# Designing a minibinder for a DegV family protein

The target is a DegV family protein from Saccharomonospora, possibly a single domain of it. The site is a mostly helical surface, flanked by loops and strands, where nonpolar and charged side chains mix.

Target sequence: MPVAVITDSTACLPQQLTAQWGISVVQVQIETADRVDDESRYDRDDLIGRIRSGEHVRTRPPDPGAFFWTFQDAVSAGADAIVSLHISRTMSATAEAARQAAEQVNVPVHVVDSATTSMSLGFAALSAARAAAAGGSARRVLD

Starting binder, a 64-residue miniprotein: RNFTDKEIRKFERDFKKYGKKLKKKEGKTDSPEEKERLTLLFQLLFKTYMETGNPKDIEEFLNQ

This is the structural model for those sequences.
Amino acid sequence: MPVAVITDSTACLPQQLTAQWGISVVQVQIETADRVDDESRYDRDDLIGRIRSGEHVRTRPPDPGAFFWTFQDAVSAGADAIVSLHISRTMSATAEAARQAAEQVNVPVHVVDSATTSMSLGFAALSAARAAAAGGSARRVLD
Amino acid sequence: RNFTDKEIRKFERDFKKYGKKLKKKEGKTDSPEEKERLTLLFQLLFKTYMETGNPKDIEEFLNQ
């Protein structure tokens, strides 16, 4: 059974690419002046406009519940192991949320600290997905 | 539509190139909050570049 690859939305991967490679993306929270919501619920051009106009827009880590449901969906789809990759700059908060969710899932979950910036995380997630698609073990996907 | 390996390798090269420019731009401020704002804007603009194939907006941002 395959290894599922999961990352968060700071990986900067467009949906077309994550769909192509079967990567699941947990949404970080975006705080704007008037609300906090999943990144995916915002229009990207609107966010860009808000940031350029000087509005204070911030990211927050995903809820552990979002990780749990994403991990469970992967298990329900047949995954027998999970590799979850996250960036190091917010690492303690995001990785900790993933680790909390991992405790409640009945397959091995490997939460990986990337020591890199957001698109380098995206590249690592793509590399992991390619290894998983080739039938690689969780150990090989981790390398 | 599916991205080709060649397109993915181009995005990887451009990410490294543009990422260096982002770090240089972030180095011009001592504000962690401003660095975070610049990083978020970069991420959003790079996603648009990957989706459209058009780097105009991210290049304009990085060259300011």

All structures and outcomes here come from a prediction model, not measurement, and may not reflect real binding. Each trial alters the template, meaning the best design so far, and is compared with it.

## Trial 1

Are K23Y and E51P predicted to disrupt association with the target? No, association is about the same, and the template stays.

Binder position 23, in helix 1, only grazes the target as lysine and has no steady contact as tyrosine. Proline at 51, in helix 2, gives up glutamate's packing on target Pro14 and its salt bridge to target Arg44, so those contacts appear dispensable here.

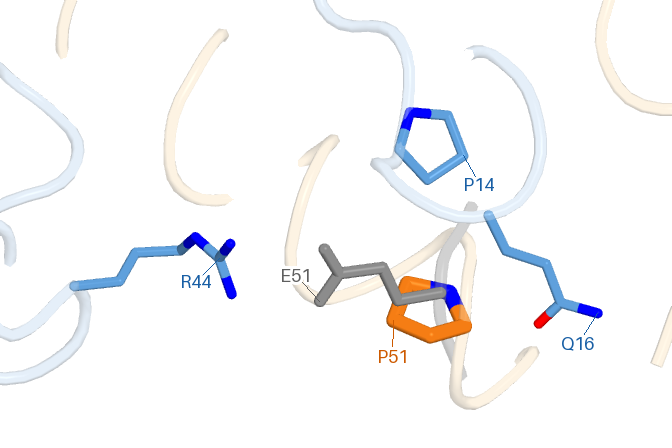
E51P near target Pro14, Gln16 and Arg44, with the old side chain gray, the new one orange and target residues blue. Only one of the repeated predictions is pictured each time, with dashes for its possible hydrogen bonds; a bond that most other predictions lack is treated as absent in the text.

## Trial 2

Does the variant with R37M and L44F show enhanced predicted affinity? No, it is comparable, and neither change is kept.

Both lie in helix 2. Methionine at 37 trades a hydrogen bond to the backbone of target Ile51 for packing on His56 and Val57. Phenylalanine at 44 keeps leucine's contacts with target Arg44, Leu47 and Ile48 and adds Ile51. The patch seems to accommodate a ring without rewarding it.

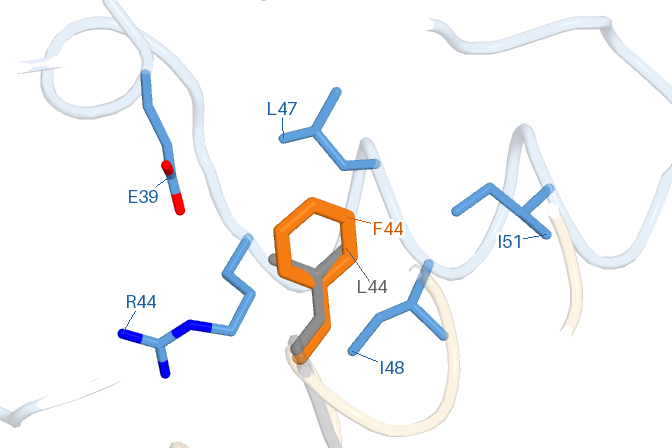
L44F among target Arg44, Leu47, Ile48 and Ile51.

## Trial 3

With R1H and T48N, does the binder gain or lose predicted affinity? It gains, and this variant becomes the template.

The binder's Thr48, in helix 2, hardly reaches the target, whereas asparagine hydrogen-bonds to target Arg44 and Asp45. An amide both donates and accepts hydrogen bonds, which suits these oppositely charged neighbors. At the binder's N-terminus, His1 gains a backbone hydrogen bond to target Gln16. Either change could be responsible.

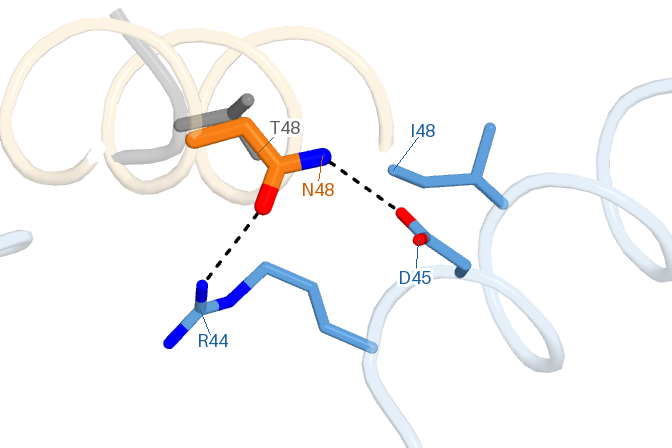
T48N beside target Arg44, Asp45 and Ile48.

## Trial 4

Do F15R and Q43R leave the target bound more firmly in the model? Yes, more firmly, and both enter the template.

In helix 1, Arg15 retains phenylalanine's packing on target Met119 and Phe123 and adds a hydrogen bond to the Ser118 backbone. In helix 2, Gln43 touches target Cys12 and hydrogen-bonds to Ser118. Arg43 keeps the Cys12 contact, packs on Thr10, hydrogen-bonds to the Ser9 backbone and takes over the salt bridge to Glu39 from the binder's Lys47. Arginine's long stem and polar tip plausibly suit both places.

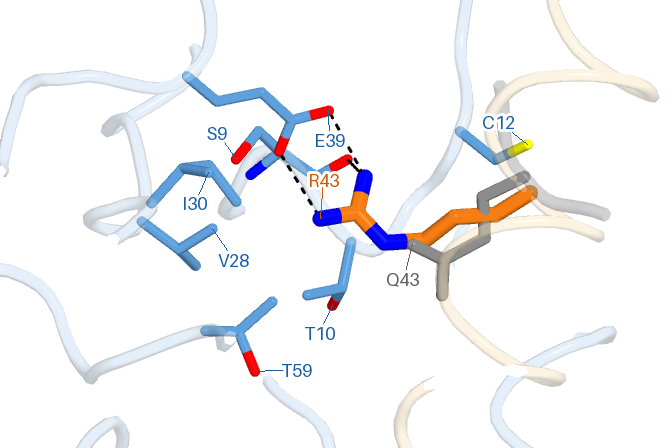
Q43R near target Ser9, Thr10, Cys12 and Glu39.

## Trial 5

Is the variant with L40K and D57N predicted to be worse at binding? No, the two designs are comparable, and the template stands.

The binder's Leu40, in helix 2, rests on target Ile51, Val57 and Thr59. Lysine replaces that packing with a hydrogen bond to the Val57 backbone, perhaps an even exchange. Binder position 57, in helix 3, has little contact either way.

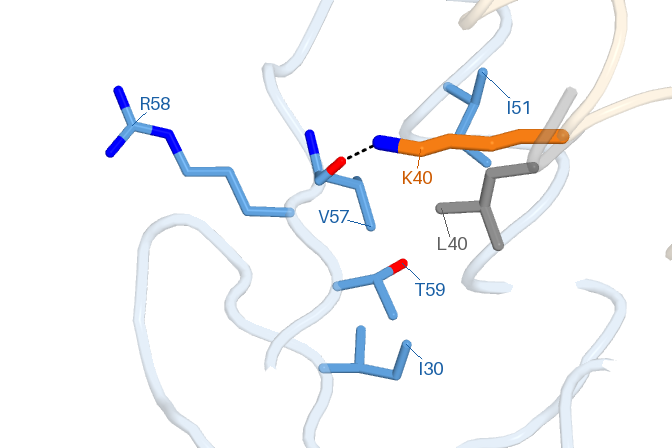
L40K near target Ile51, Val57 and Thr59.

## Trial 6

Is there any predicted binding penalty from R15F and L44N? Yes, there is a penalty, and both are discarded.

Restoring phenylalanine at binder position 15 preserves the packing but removes the hydrogen bond to the backbone of target Ser118. At 44, asparagine loses leucine's contact with target Leu47 and puts a polar group against Ile48. Either could hurt.

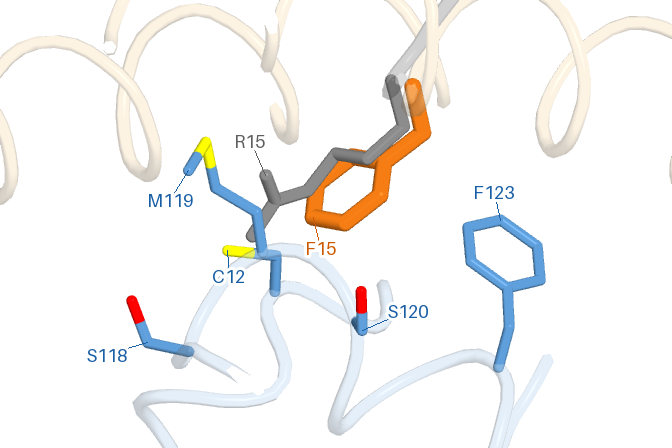
R15F beside target Ser118, Met119 and Phe123.

## Trial 7

Do F3Y and R43Q disrupt the modelled association? No, it is essentially unaffected, and the template remains.

In the binder's opening loop, tyrosine sits on target Pro14, Gln16 and Leu17 just as phenylalanine does. Glutamine at 43 keeps only the contact with target Cys12, but the binder's Lys47 recovers its salt bridge to target Glu39, which may compensate.

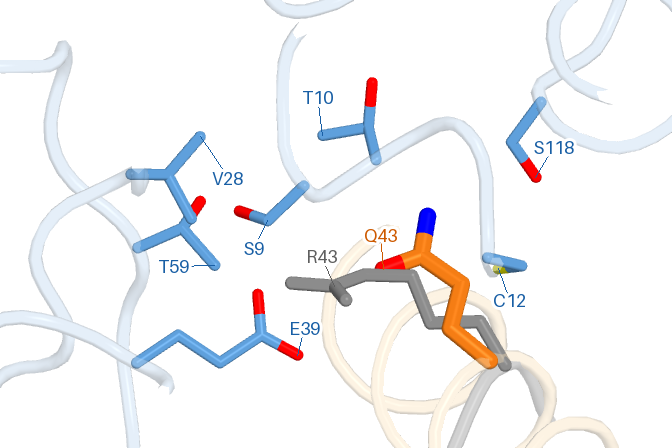
R43Q near target Ser9, Thr10, Cys12 and Glu39.

## Trial 8

Do F11Y and R15H enhance computed affinity? No, it is comparable, so neither is adopted.

Binder position 11, in helix 1, only brushes target Phe123 with either ring. Histidine at 15 still packs on target Met119 and Phe123, and hydrogen-bonds to the backbone of Met119 instead of Ser118. It seems able to cover arginine's role here.

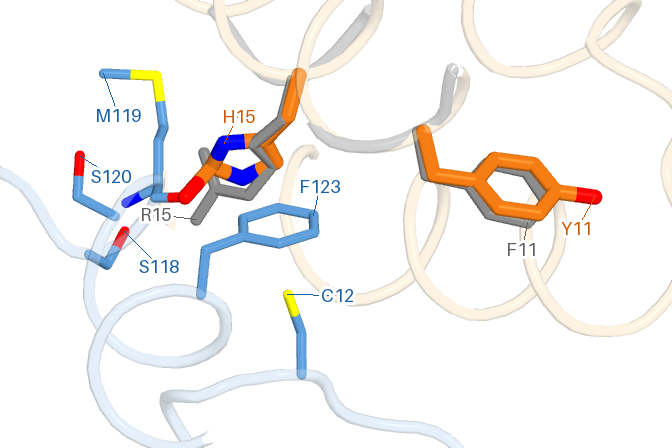
R15H and F11Y near target Ser118, Met119 and Phe123.

## Trial 9

Is a binder carrying I8V and L41I expected to gain or lose affinity? It loses affinity, and the template is retained.

In helix 1, the shorter valine gives up isoleucine's packing on target Leu17 and Phe123. In helix 2, isoleucine at 41 still meets target Ile51 and Arg52 but loses leucine's contact with Ile48. Both changes thin the nonpolar contact, a likely cause.

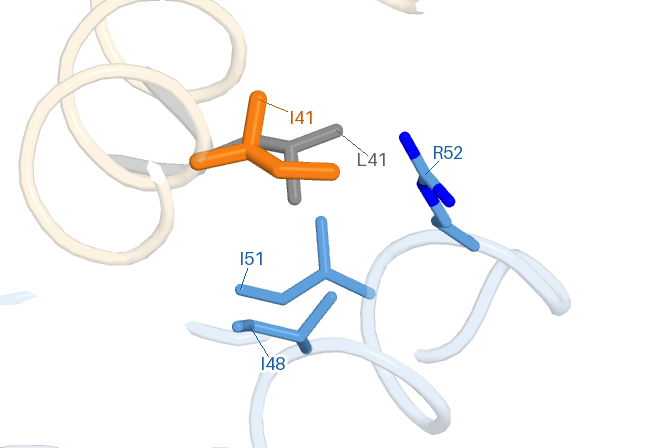
L41I against target Ile48, Ile51 and Arg52.

## Trial 10

Do I8V and D57T give a firmer predicted hold on the target? No, it is about as firm, and neither is carried forward.

This time the binder's Val8 reaches target Phe123, though not Leu17, while Thr57 skims target Arg52 as aspartate does. Since valine is tolerated here, L41I is the likelier cause of the loss in trial 9.

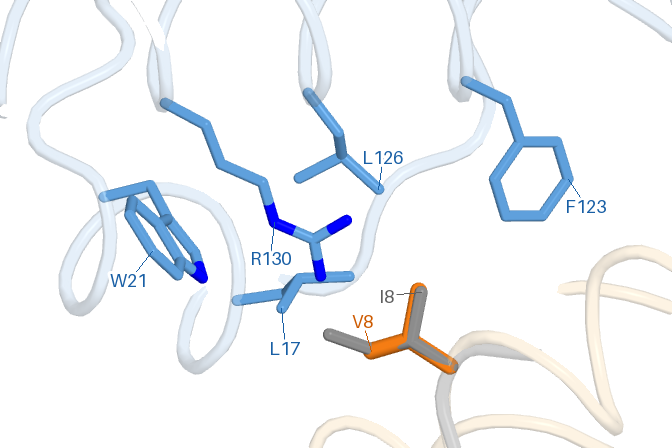
I8V near target Leu17, Phe123 and Leu126.

## Trial 11

Does the model make the F3Y and E51N variant a worse binder? No, it is on a par with the template, which stays.

The binder's Tyr3 again reproduces phenylalanine's contacts. Asparagine at 51 loses the salt bridge to target Arg44 and most contact with Pro14. As in trial 1, the binder appears not to depend on Glu51.

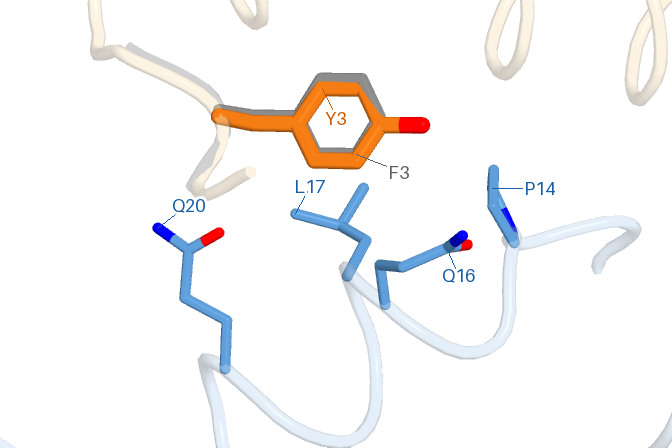
F3Y beside target Pro14, Gln16, Leu17 and Gln20.

## Trial 12

Do F11Y and L45V carry any computed binding penalty? Yes, they do, and both are dropped.

The binder's Tyr11 makes no steady contact, and position 45, in helix 2, packs on target Ile48 as either leucine or valine. The contacts do not explain the loss. F11Y is tolerated in trial 8, so suspicion falls on valine, which is shorter and favors helices less than leucine.

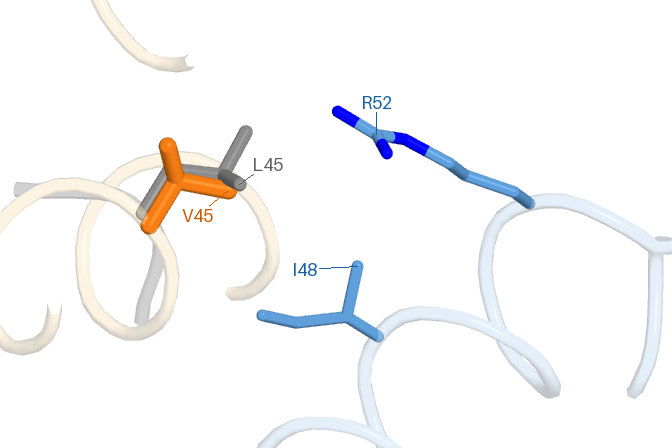
L45V near target Ile48 and Arg52.

## Trial 13

Are R15H and R43Q together expected to disrupt association? Yes, association is disrupted, and the template keeps both arginines.

The binder's His15 again hydrogen-bonds to the backbone of target Met119. Gln43 hydrogen-bonds to target Thr117 and Ser118 but loses Ser9, Thr10 and Glu39, whose salt bridge returns to the binder's Lys47. Each change is tolerated in trial 7 or 8, which suggests that one arginine can be spared but not both.

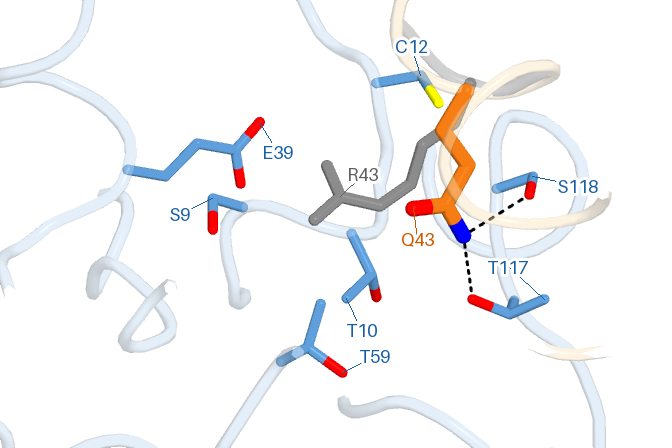
R43Q near target Ser9, Glu39, Thr117 and Ser118.

## Trial 14

Does the variant with L44N and N48D show enhanced affinity in the prediction? No, affinity is diminished, and the template is unchanged.

The binder's Asn44 again misses target Leu47. Aspartate at 48 forms a salt bridge with target Arg44 but sits near the like-charged Asp45, where asparagine hydrogen-bonds to both. Repulsion may contribute, although L44N is common to this loss and that of trial 6.

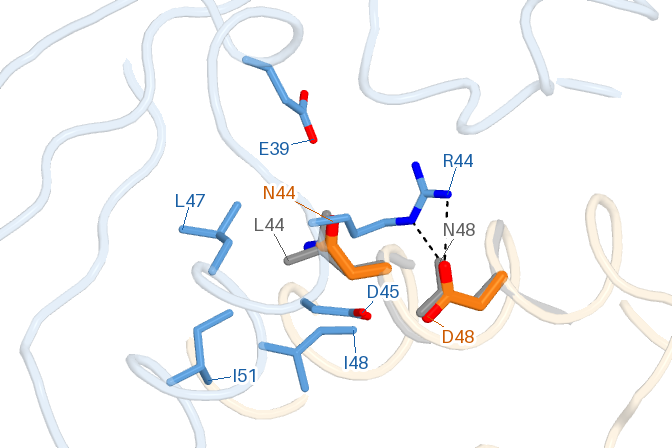
L44N and N48D near target Arg44, Asp45, Leu47 and Ile48.

## Trial 15

Do E33D and L44Y raise or lower predicted affinity? Neither; it is about the same, and the template stays.

In helix 2, the shorter Asp33 loses a hydrogen bond to target His56. Tyrosine at 44 keeps leucine's packing, adds target Ile51 and hydrogen-bonds to Glu39. With leucine, phenylalanine and tyrosine all accepted, this position seems to want a large, mostly nonpolar side chain.

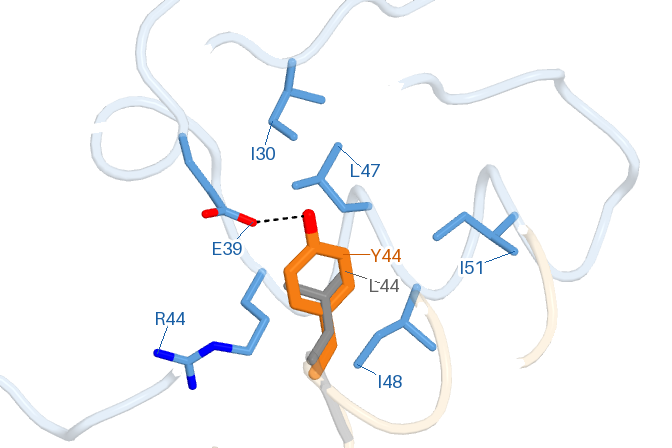
L44Y among target Glu39, Arg44, Leu47, Ile48 and Ile51.

## Trial 16

Do F11L and F46L leave the target more firmly bound in the model? No, just about as firmly, and neither is kept.

The binder's Leu11 has no steady contact. In helix 2, Leu46 packs on target Cys12 and Met119, where phenylalanine only grazes Cys12. Neither binder position appears to require a ring.

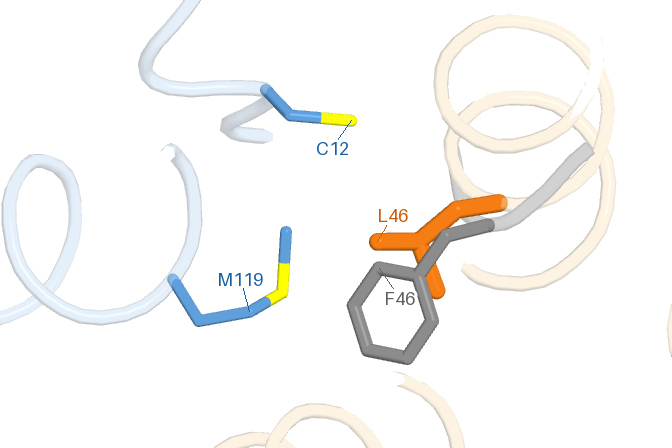
F46L beside target Cys12 and Met119.

## Trial 17

Is the variant with F3Y and E12R predicted to bind worse? No, it binds better in the model and becomes the template.

The binder's Tyr3 keeps the same contacts, and position 12, in helix 1, packs on target Phe123 as either glutamate or arginine. F3Y brings no gain in trials 7 and 11, so E12R is the likelier source, though its contacts do not show why.

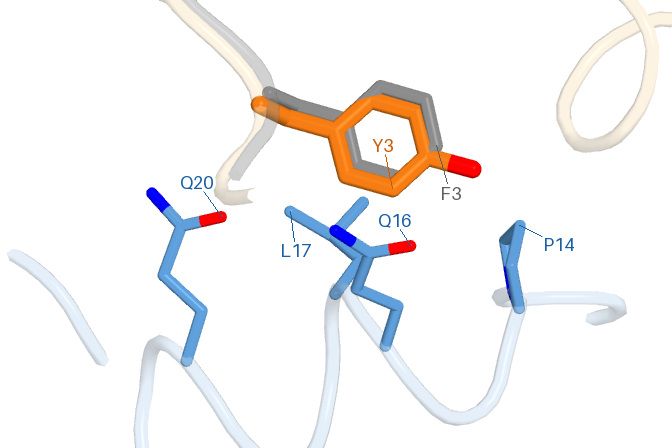
F3Y near target Pro14, Gln16, Leu17 and Gln20.

## Trial 18

Is any binding penalty expected from R43H and M50F? None, and no bonus either, so the template stands.

Histidine at binder position 43 keeps the packing on target Thr10 and Cys12, loses the bond to Ser9, and meets Glu39 with a hydrogen bond instead of a salt bridge. In helix 2, phenylalanine at 50 extends methionine's contact with target Pro14 to Leu13, Leu17 and Phe123. The changes may offset each other, or both may be neutral.

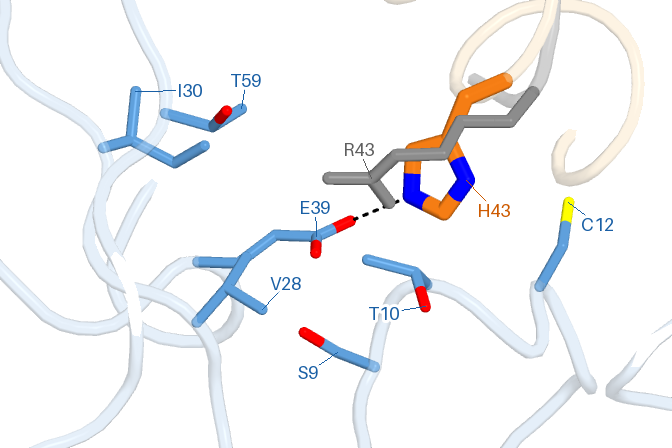
R43H near target Ser9, Thr10, Cys12 and Glu39.

## What this target wants from a binder

The best design comes from trial 17 and carries R1H, F3Y, E12R, F15R, Q43R and T48N. It is predicted to bind far better than the starting design, with a confidently modelled interface.

Final sequence: HNYTDKEIRKFRRDRKKYGKKLKKKEGKTDSPEEKERLTLLFRLLFKNYMETGNPKDIEEFLNQ

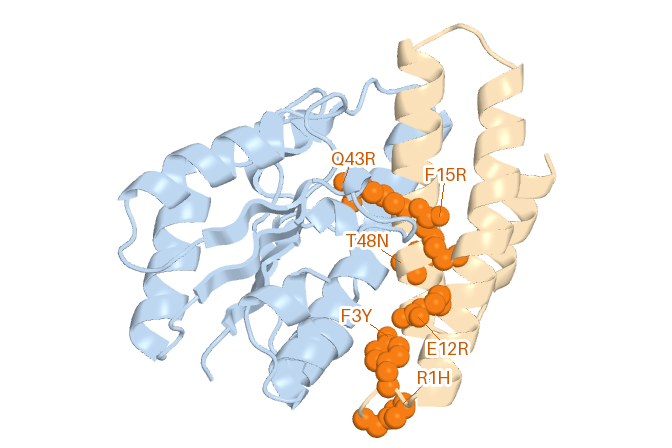
The whole final complex, with the target pale blue, the binder pale orange and the side chains that differ from the start as orange spheres.

Helix 2 carries much of the interface. The predictions favor leucine at binder positions 41 and 45, against target Ile48, and a large, mostly nonpolar residue at 44. Beside these, they favor arginine at 43, reaching target Glu39 and the Ser9 backbone, and a neutral amide at 48, bridging target Arg44 and Asp45.

On the binder's N-terminal side, they favor arginines at 12 and 15, over target Phe123, and accept either phenylalanine or tyrosine at 3, against target Pro14 and Leu17. Binder positions 11, 40, 46, 51 and 57 look more permissive.

The predictions argue against β-branched replacements at binder positions 41 and 45, asparagine at 44, giving up both Arg15 and Arg43, and possibly an acid at 48. Because all changes come in pairs, these preferences for single positions remain inferences.